# Reviewing a minibinder against a Peptoniphilus DUF3783 protein

## The starting interface

The target is a DUF3783 domain-containing protein from Peptoniphilus.

Target sequence, possibly a single domain: MKKLLAFGFDDDKKNLIKNSAKKFEIEARFLMTDDLGNSLGYLLGHKGFAAYKEKVSKIENLELIYFSDFDRDLLKTFLLDLKGKGLIISHKAVETKINVNWTLYHLLRQIEKERILLIKFNKLGTLVKKGQDKLREGYNKDLEKLIEEALELRKPPLKEEILNRTISELEKIL

Starting 65-residue minibinder: MTLDFDDGSYTLYVDFDFTDDDGTETLTIIFRYRRDATGDEFERTFTFDLDTGELLDDYISDPPP

A model of the two together, with the target as the first chain:
């Protein structure tokens, strides 16, 4: 059964999500602050999940959709349908064997912790692409070396200091 | 890089790649988390339109075997 859990949307956005979910035969549940302490598996109605997990004292002020039983093509098509209606979803997650046991609160906190790092990698990737395009226009040994160093960040466990330095060096040369 | 979540410590690995999807150049960023206590992994995939900077796709999955 294809399902989604939606949290943090105003009524106009809820209506857009509801209409698109109906179009694709997706069951949609709109969550409230009282749901923050419950596991995602419980909120999905999965067998074997307890009704309540933890007290939460802090509300994450994020718009989130959590998808269950979606393949990638459906997810892409659904999100494009919402975009065509003027709604872009800032935060999304798909059910996994690990996150289905998390509370909604835990998922929201995980997404917040990732945000700054994601912004940095988006910037790095944009700079690498710009640098690769510039190399097609002319030879530049220093730029070629910096791009190679940026790509090497993919190999080891991440070191944020090296990520920050590489971004800075690419910004200077580009 | 080590990240602390409520259910334990994780090691983060990051990959990224450029693809051409139906004439749109995209940047895909993959965050792979390995739970330090068990070796269990999950990943988050973020796909951006390189021309607009728009987030096109955000996906969490287990890594393939």
């Amino acid at each position: 059964m294809k399902k989604l859990l939606a949290f943090g949307f105003d009524d106009d956005k809820k209506n857009l999500i509801k209409n698109s979910a109906k179009k694709f035969e997706i069951e949609a549940r709109f969550l409230m602050t009282d749901d923050l302490g419950n596991s995602l598996g419980y909120l999905l109605g999965h067998k074997g999940f307890a009704a309540y997990k933890e007290k939460v004292s802090k509300i994450e002020n994020l718009e989130l959709i959590y998808f269950s039983d979606f393949d990638r093509d459906l997810l892409k098509t659904f999100l494009l349908d919402l975009k065509g209606k003027g709604l872009i979803i800032s935060h999304k997650a798909v059910e996994t064997k690990i996150n289905v046991n998390w509370t909604l609160y835990h998922l929201l906190r995980q997404i917040e912790k990732e945000r700054i790092l994601l912004i940095k990698f988006n910037k790095l990737g944009t700079l690498v692409k710009k640098g690769q395009d510039k190399l097609r226009e002319g030879y530049n040994k220093d730029l070629e070396k910096l791009i190679e160093e940026a790509l090497e960040l993919r190999k080891p466990p991440l070191k944020e200091e090296i990520l920050n330095r590489t971004i800075s060096e690419l910004e200077k040369i580009l | 890089m080590t990240l602390d979540f409520d259910d334990g410590s994780y090691t983060l690995y990051v990959d990224f790649d450029f693809t051409d999807d139906d004439g749109t150049e995209t940047l895909t960023i993959i965050f792979r988390y390995r739970r330090d206590a068990t070796g269990d992994e999950f990943e988050r995939t973020f796909t951006f339109d390189l021309d607009t900077g728009e987030l096109l796709d955000d996906y969490i999955s287990d890594p393939p075997p």

All structures and binding outcomes here are computed predictions, not measurements.

The binder lays four strands against a largely helical surface. Its Val14, Phe16, Ile29 and Phe31 gather around target Phe121, while its N-terminal loop reaches target Trp102 and Gln110. Binder Arg44 forms a salt bridge with target Glu114, and several binder carboxylates meet basic target residues. Each variant is compared with the parent sequence, the best design so far.

## The strands and N-terminal loop

Leucine in place of Phe31, with methionine in place of Ile60, appears inconsequential for predicted binding. Leu31 only grazes the helix that the ring covered, while Met60 gains target Trp102 and Leu107 and backbone hydrogen bonds to target Lys92 and Val94. Loss and gain may cancel, and the parent stays.

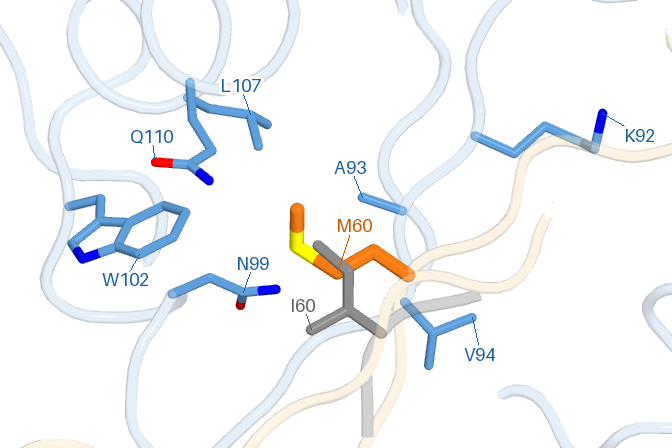
Methionine (orange) replaces Ile60 (gray) beside target Ala93, Trp102 and Leu107 (blue). The close-ups each come from a single predicted structure, whose polar contacts are dashed; only those that persist from model to model count as bonds in the text.

For phenylalanine in place of Leu3 and valine in place of Tyr13, predicted binding is higher. Leu3 had no stable partner, whereas Phe3 rests against target Lys113 and Leu117, plausibly burying more nonpolar surface. Position 13 shifts from target Pro157 to Pro156. Both substitutions carry forward, their contributions unresolved.

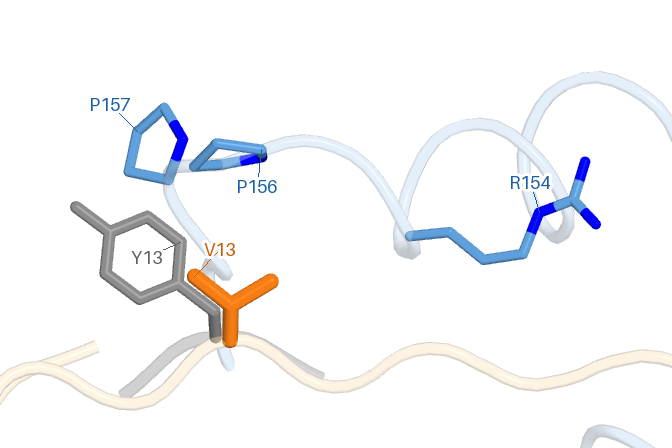
Valine replaces Tyr13 near target Pro156 and Pro157.

Introduce leucine in place of Glu25, tyrosine in place of Phe42 and phenylalanine in place of Ile60, and predicted binding declines. Tyr42 adds a hydrogen bond to target Gln110 and Phe60 packs more broadly. Losing the salt bridge from Glu25 to target Lys129, and binder Asp7's hydrogen bond to target Trp102, may outweigh that.

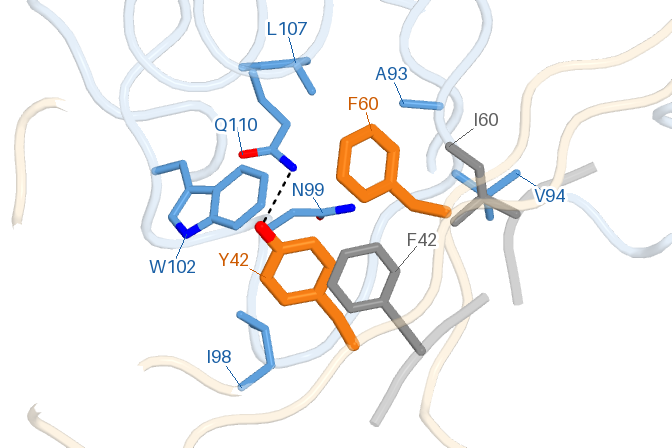
Phenylalanine replaces Ile60 and tyrosine replaces Phe42 near target Trp102 and Gln110.

Glutamate in place of both Asp4 and Asp58 leaves predicted binding about level. The longer Glu58 forms a salt bridge with target Lys92, but position 4 loses its backbone hydrogen bond to target Lys113. The parent stays.

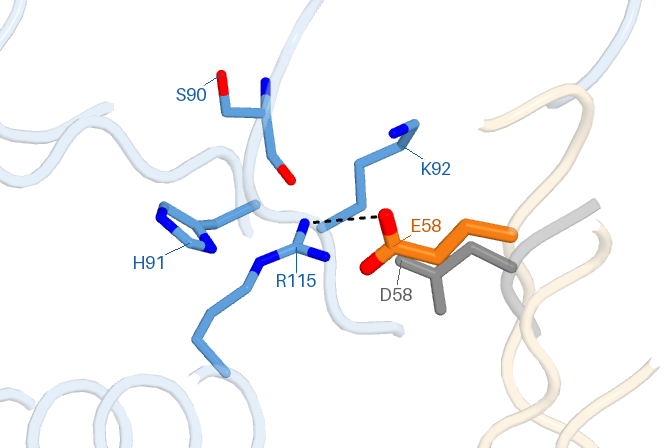
Glutamate replaces Asp58 near target Lys92.

Tyrosine in place of Val13, with tryptophan in place of Phe16, appears detrimental to predicted binding. Tyr13 adds target Pro157 and Trp16 adds target Val128 and Ala150, while binder Tyr10 leaves target Ile98. These contacts do not readily explain the decline.

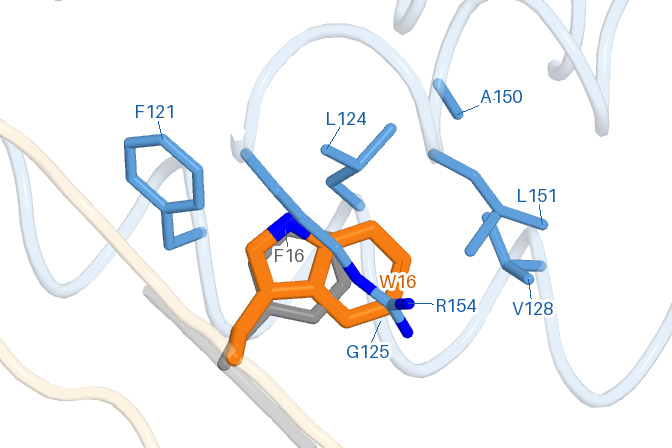
Tryptophan replaces Phe16 among target Phe121, Leu124 and Leu151.

For glycine in place of Asp6 and tyrosine in place of Phe18, modelled binding is higher. Tyr18 hydrogen-bonds to the backbone of target Gly125. Gly6 gives up a salt bridge to target Arg109, but may relieve charge repulsion and let the loop settle, as binder Phe3 now reaches target Gln110 and Glu114. Both substitutions join the parent.

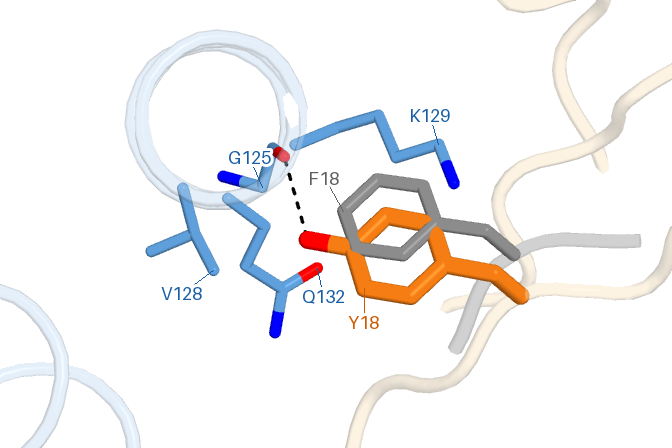
Tyrosine replaces Phe18 beside target Gly125 and Lys129.

Put leucine in place of Phe5 and aspartate in place of Glu25, and predicted binding falls steeply. In the parent, Phe5 lies against target Trp102 and Gln110, and Glu25 pairs with target Lys129. Smaller side chains might weaken both sites, but the variant cannot be placed reliably enough to tell.

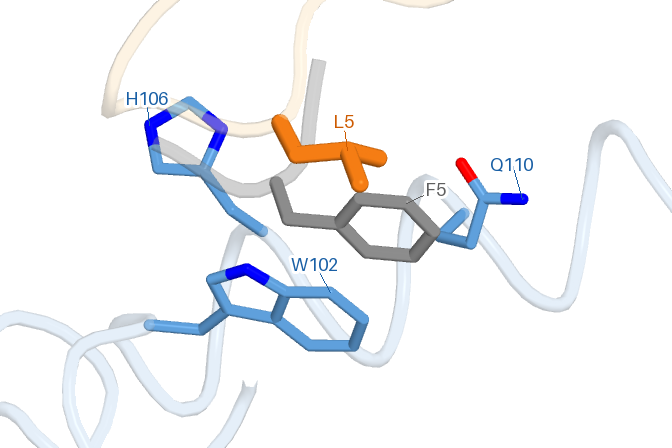
Leucine replaces Phe5, shown with target Trp102 and Gln110.

The prediction for tryptophan in place of Phe16, valine in place of Ile29 and glutamate in place of Asp58 is an increase in binding. Trp16 adds target Ala150, Val29 keeps target Leu118 and Phe121, and Glu58 maintains the bridge to target Lys92. Tryptophan accompanied a decline earlier, so context seems to matter; perhaps the smaller valine makes room. All three carry forward.

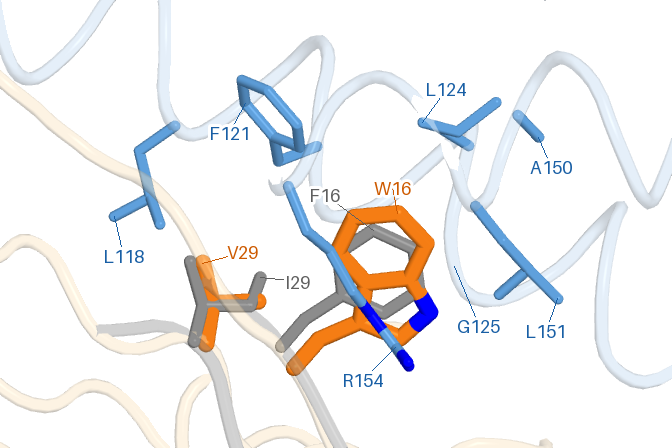
Tryptophan replaces Phe16 and valine replaces Ile29 around target Phe121.

## Around target Glu114, Trp102 and Lys92

Glutamate in place of Asp4, with histidine in place of Tyr33, appears to weaken predicted binding. Their respective hydrogen bonds to target Gln110 and Glu114 persist. The cost may be indirect: binder Phe46 leaves target Glu114, and binder Asp62 loses its hydrogen bond to target Thr96.

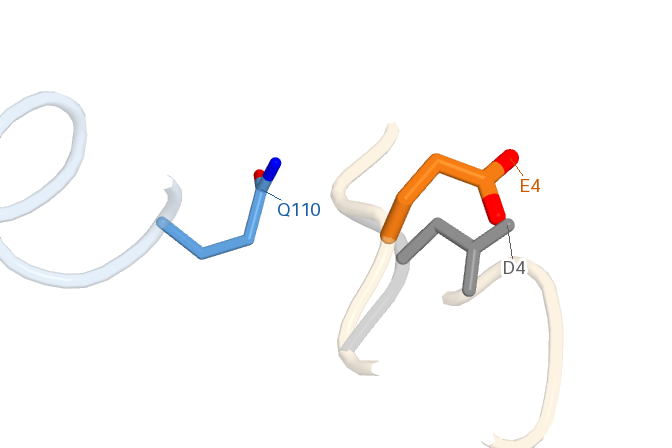
Glutamate replaces Asp4 beside target Gln110.

For leucine in place of Phe5 and glycine in place of Arg44, predicted binding is far lower. Leu5 keeps the ring's partners, but Gly44 forfeits the salt bridge to target Glu114, packing against target Ile111 and a hydrogen bond to the target Lys92 backbone. That looks costly, though both variants containing Leu5 fall sharply, so it may share responsibility.

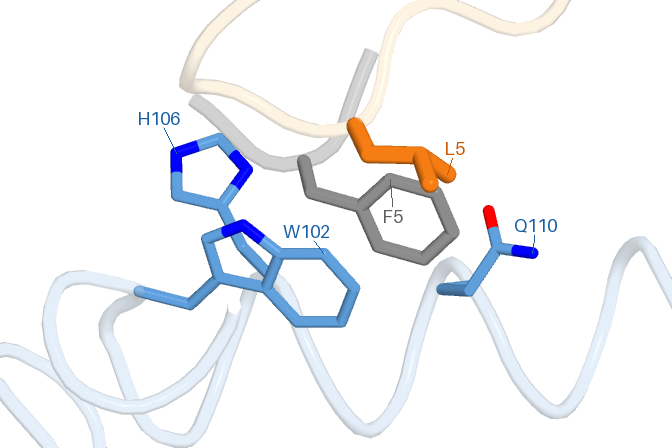
Leucine replaces Phe5 near target Trp102, His106 and Gln110.

Introduce glutamate in place of Asp7 and serine in place of Asp62, and modelled binding declines. Their hydrogen bonds to target Trp102 and Thr96, respectively, disappear, and Glu7 meets target Asn101 instead. Aspartate's reach may suit both sites.

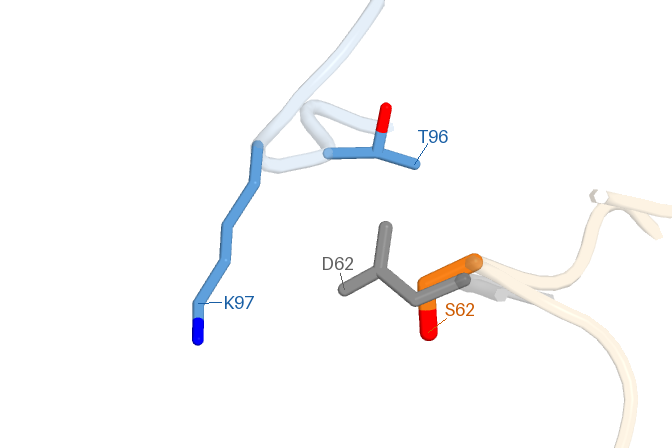
Serine replaces Asp62 near target Thr96 and Lys97.

The predicted change for leucine in place of Gly6 and phenylalanine in place of Glu58 is a decrease in binding. Leu6 settles against target Trp102 and His106, and Phe58 reaches target Leu75 and Leu79. The added packing may not repay the lost salt bridge to target Lys92.

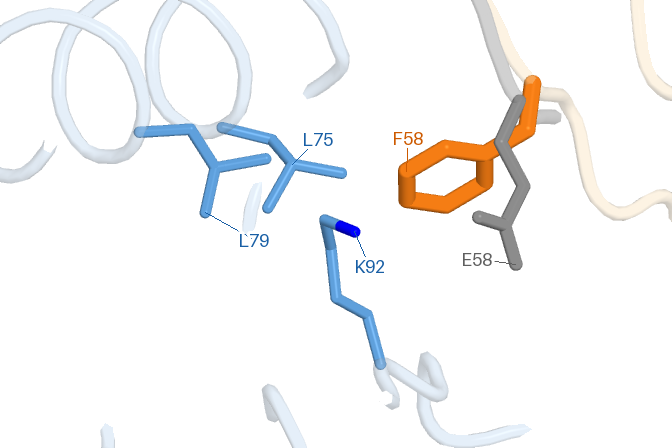
Phenylalanine replaces Glu58 beside target Leu75, Leu79 and Lys92.

## The nonpolar center and its rim

Methionine in place of Val14, with glutamine in place of Glu54, appears strongly detrimental to predicted binding. Met14 keeps target Phe121 and adds target Leu158, but binder Met1 loses its backbone hydrogen bond to that leucine. Neutral Gln54 drops the bridge to target Lys83. Crowding, lost charge pairing or both could be responsible.

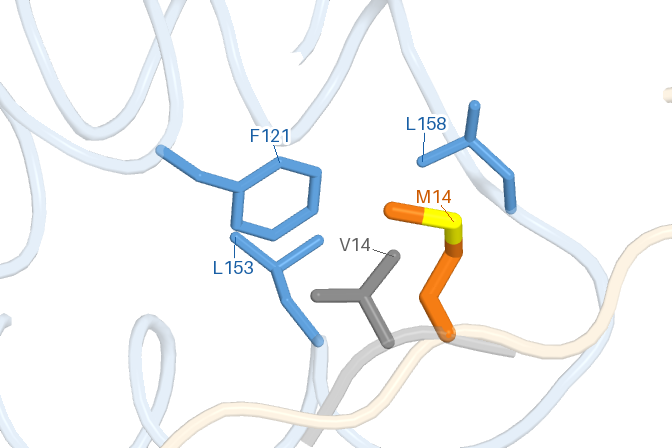
Methionine replaces Val14 near target Phe121 and Leu158.

For proline in place of Gly6 and valine in place of Pro63, computed binding is lower. Pro6 contacts target Trp102 and His106, but binder Thr2 and Phe3 lose contacts, suggesting a disturbed loop. Val63 also gives up proline's hold on target Ile98.

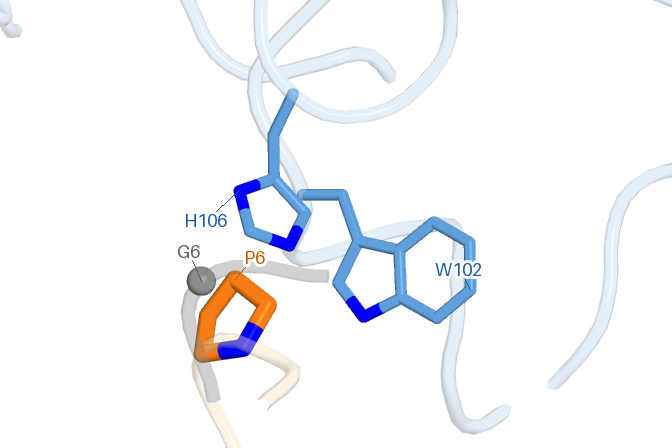
Proline replaces Gly6 beside target Trp102 and His106.

Put phenylalanine in place of Met1, arginine in place of Phe3 and methionine in place of Val29, and predicted binding drops. Arg3 pairs with target Glu114, but position 1 leaves target Lys113 and Leu117, and position 29 leaves target Leu118. Lost packing may outweigh the new salt bridge.

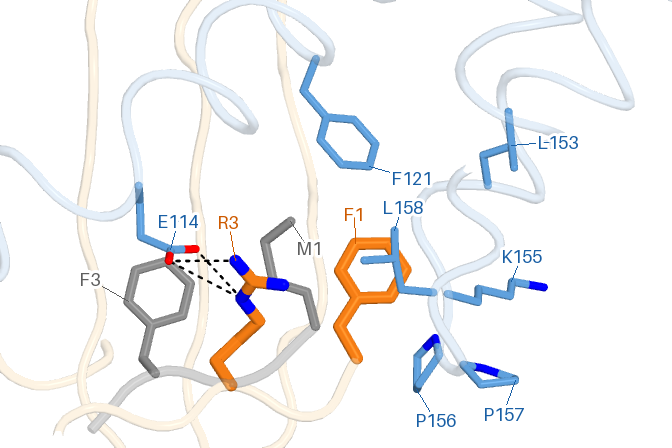
Phenylalanine replaces Met1 and arginine replaces Phe3 near target Glu114, Phe121 and Leu158.

The prediction for methionine in place of Leu12 and tryptophan in place of Asp57 is weaker binding. Position 12 only brushes the target either way. Trp57 exchanges a salt bridge with target Arg72 for packing against target Lys76, probably a poor trade on a basic patch.

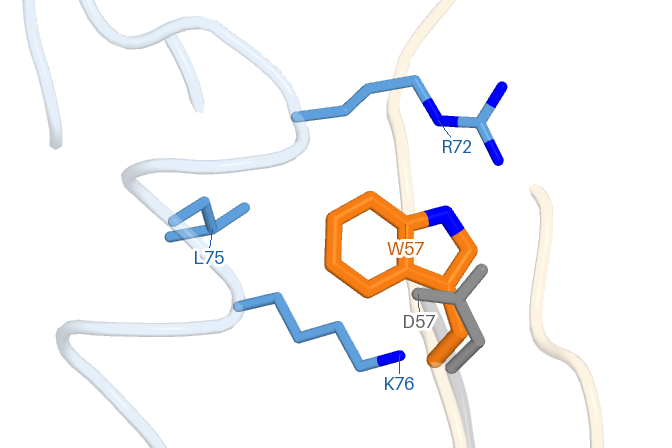
Tryptophan replaces Asp57 near target Arg72 and Lys76.

Methionine in place of Leu12, leucine in place of Val29 and isoleucine in place of Asp57 together appear detrimental to modelled binding. Leu29 adds target Asn122, but binder Gly53 loses its hydrogen bond there, and the bridge to target Arg72 again vanishes. Met12 accompanies both Asp57 substitutions, so the bridge's value remains an inference.

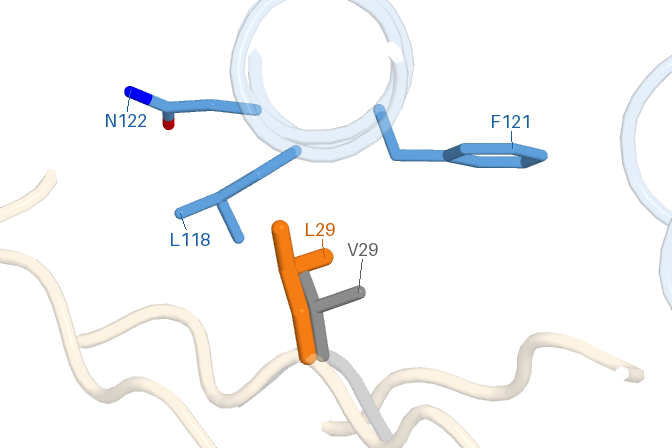
Leucine replaces Val29 against target Leu118, Phe121 and Asn122.

For phenylalanine in place of Tyr18 and arginine in place of Pro63, predicted binding is much lower. Phe18 adds target Val128 but lacks the hydroxyl that bonds to target Gly125, and Arg63 loses target Ile98. Either loss could matter.

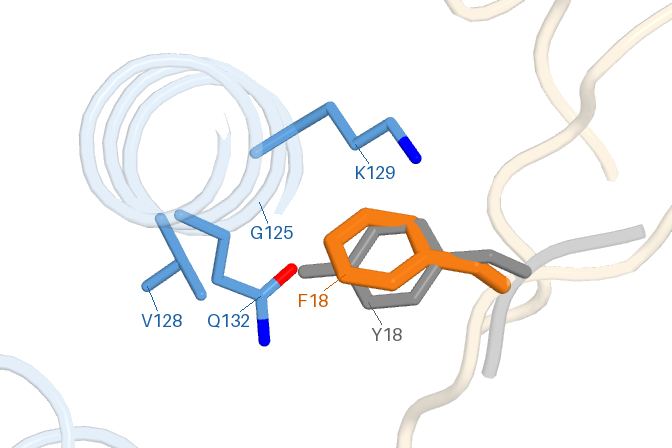
Phenylalanine replaces Tyr18 near target Gly125, Val128 and Lys129.

## The whole interface

The best design overall: MTFDFGDGSYTLVVDWDYTDDDGTETLTVIFRYRRDATGDEFERTFTFDLDTGELLDEYISDPPP

It carries Phe3, Gly6, Val13, Trp16, Tyr18, Val29 and Glu58. Its interface is confidently modelled, and its predicted binding is far better than the starting design's.

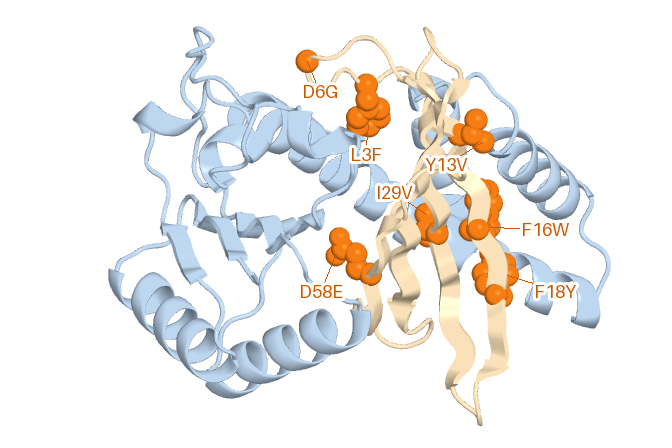
The final complex shows the target in pale blue and the binder in pale orange, with substituted side chains as orange spheres.

The predictions favor a nonpolar binder face over target Leu118 and Phe121, with aromatics at binder positions 16 and 31 and compact side chains at 14 and 29. They also favor a hydroxyl-bearing ring at 18 for the target Gly125 backbone, and an N-terminal loop with Met1, aromatics at 3 and 5, and glycine at 6.

Charge pairing completes the favored surface: binder Arg44 faces target Glu114, and acids at binder positions 25, 54, 57 and 58 face target Lys129, Lys83, Arg72 and Lys92, respectively. Binder Asp7, Asp62 and Pro63 also look worth keeping. Because substitutions come in groups, each preference is an inference. The clearest predicted warning is against trading those acidic partners for neutral or hydrophobic side chains, even when packing increases.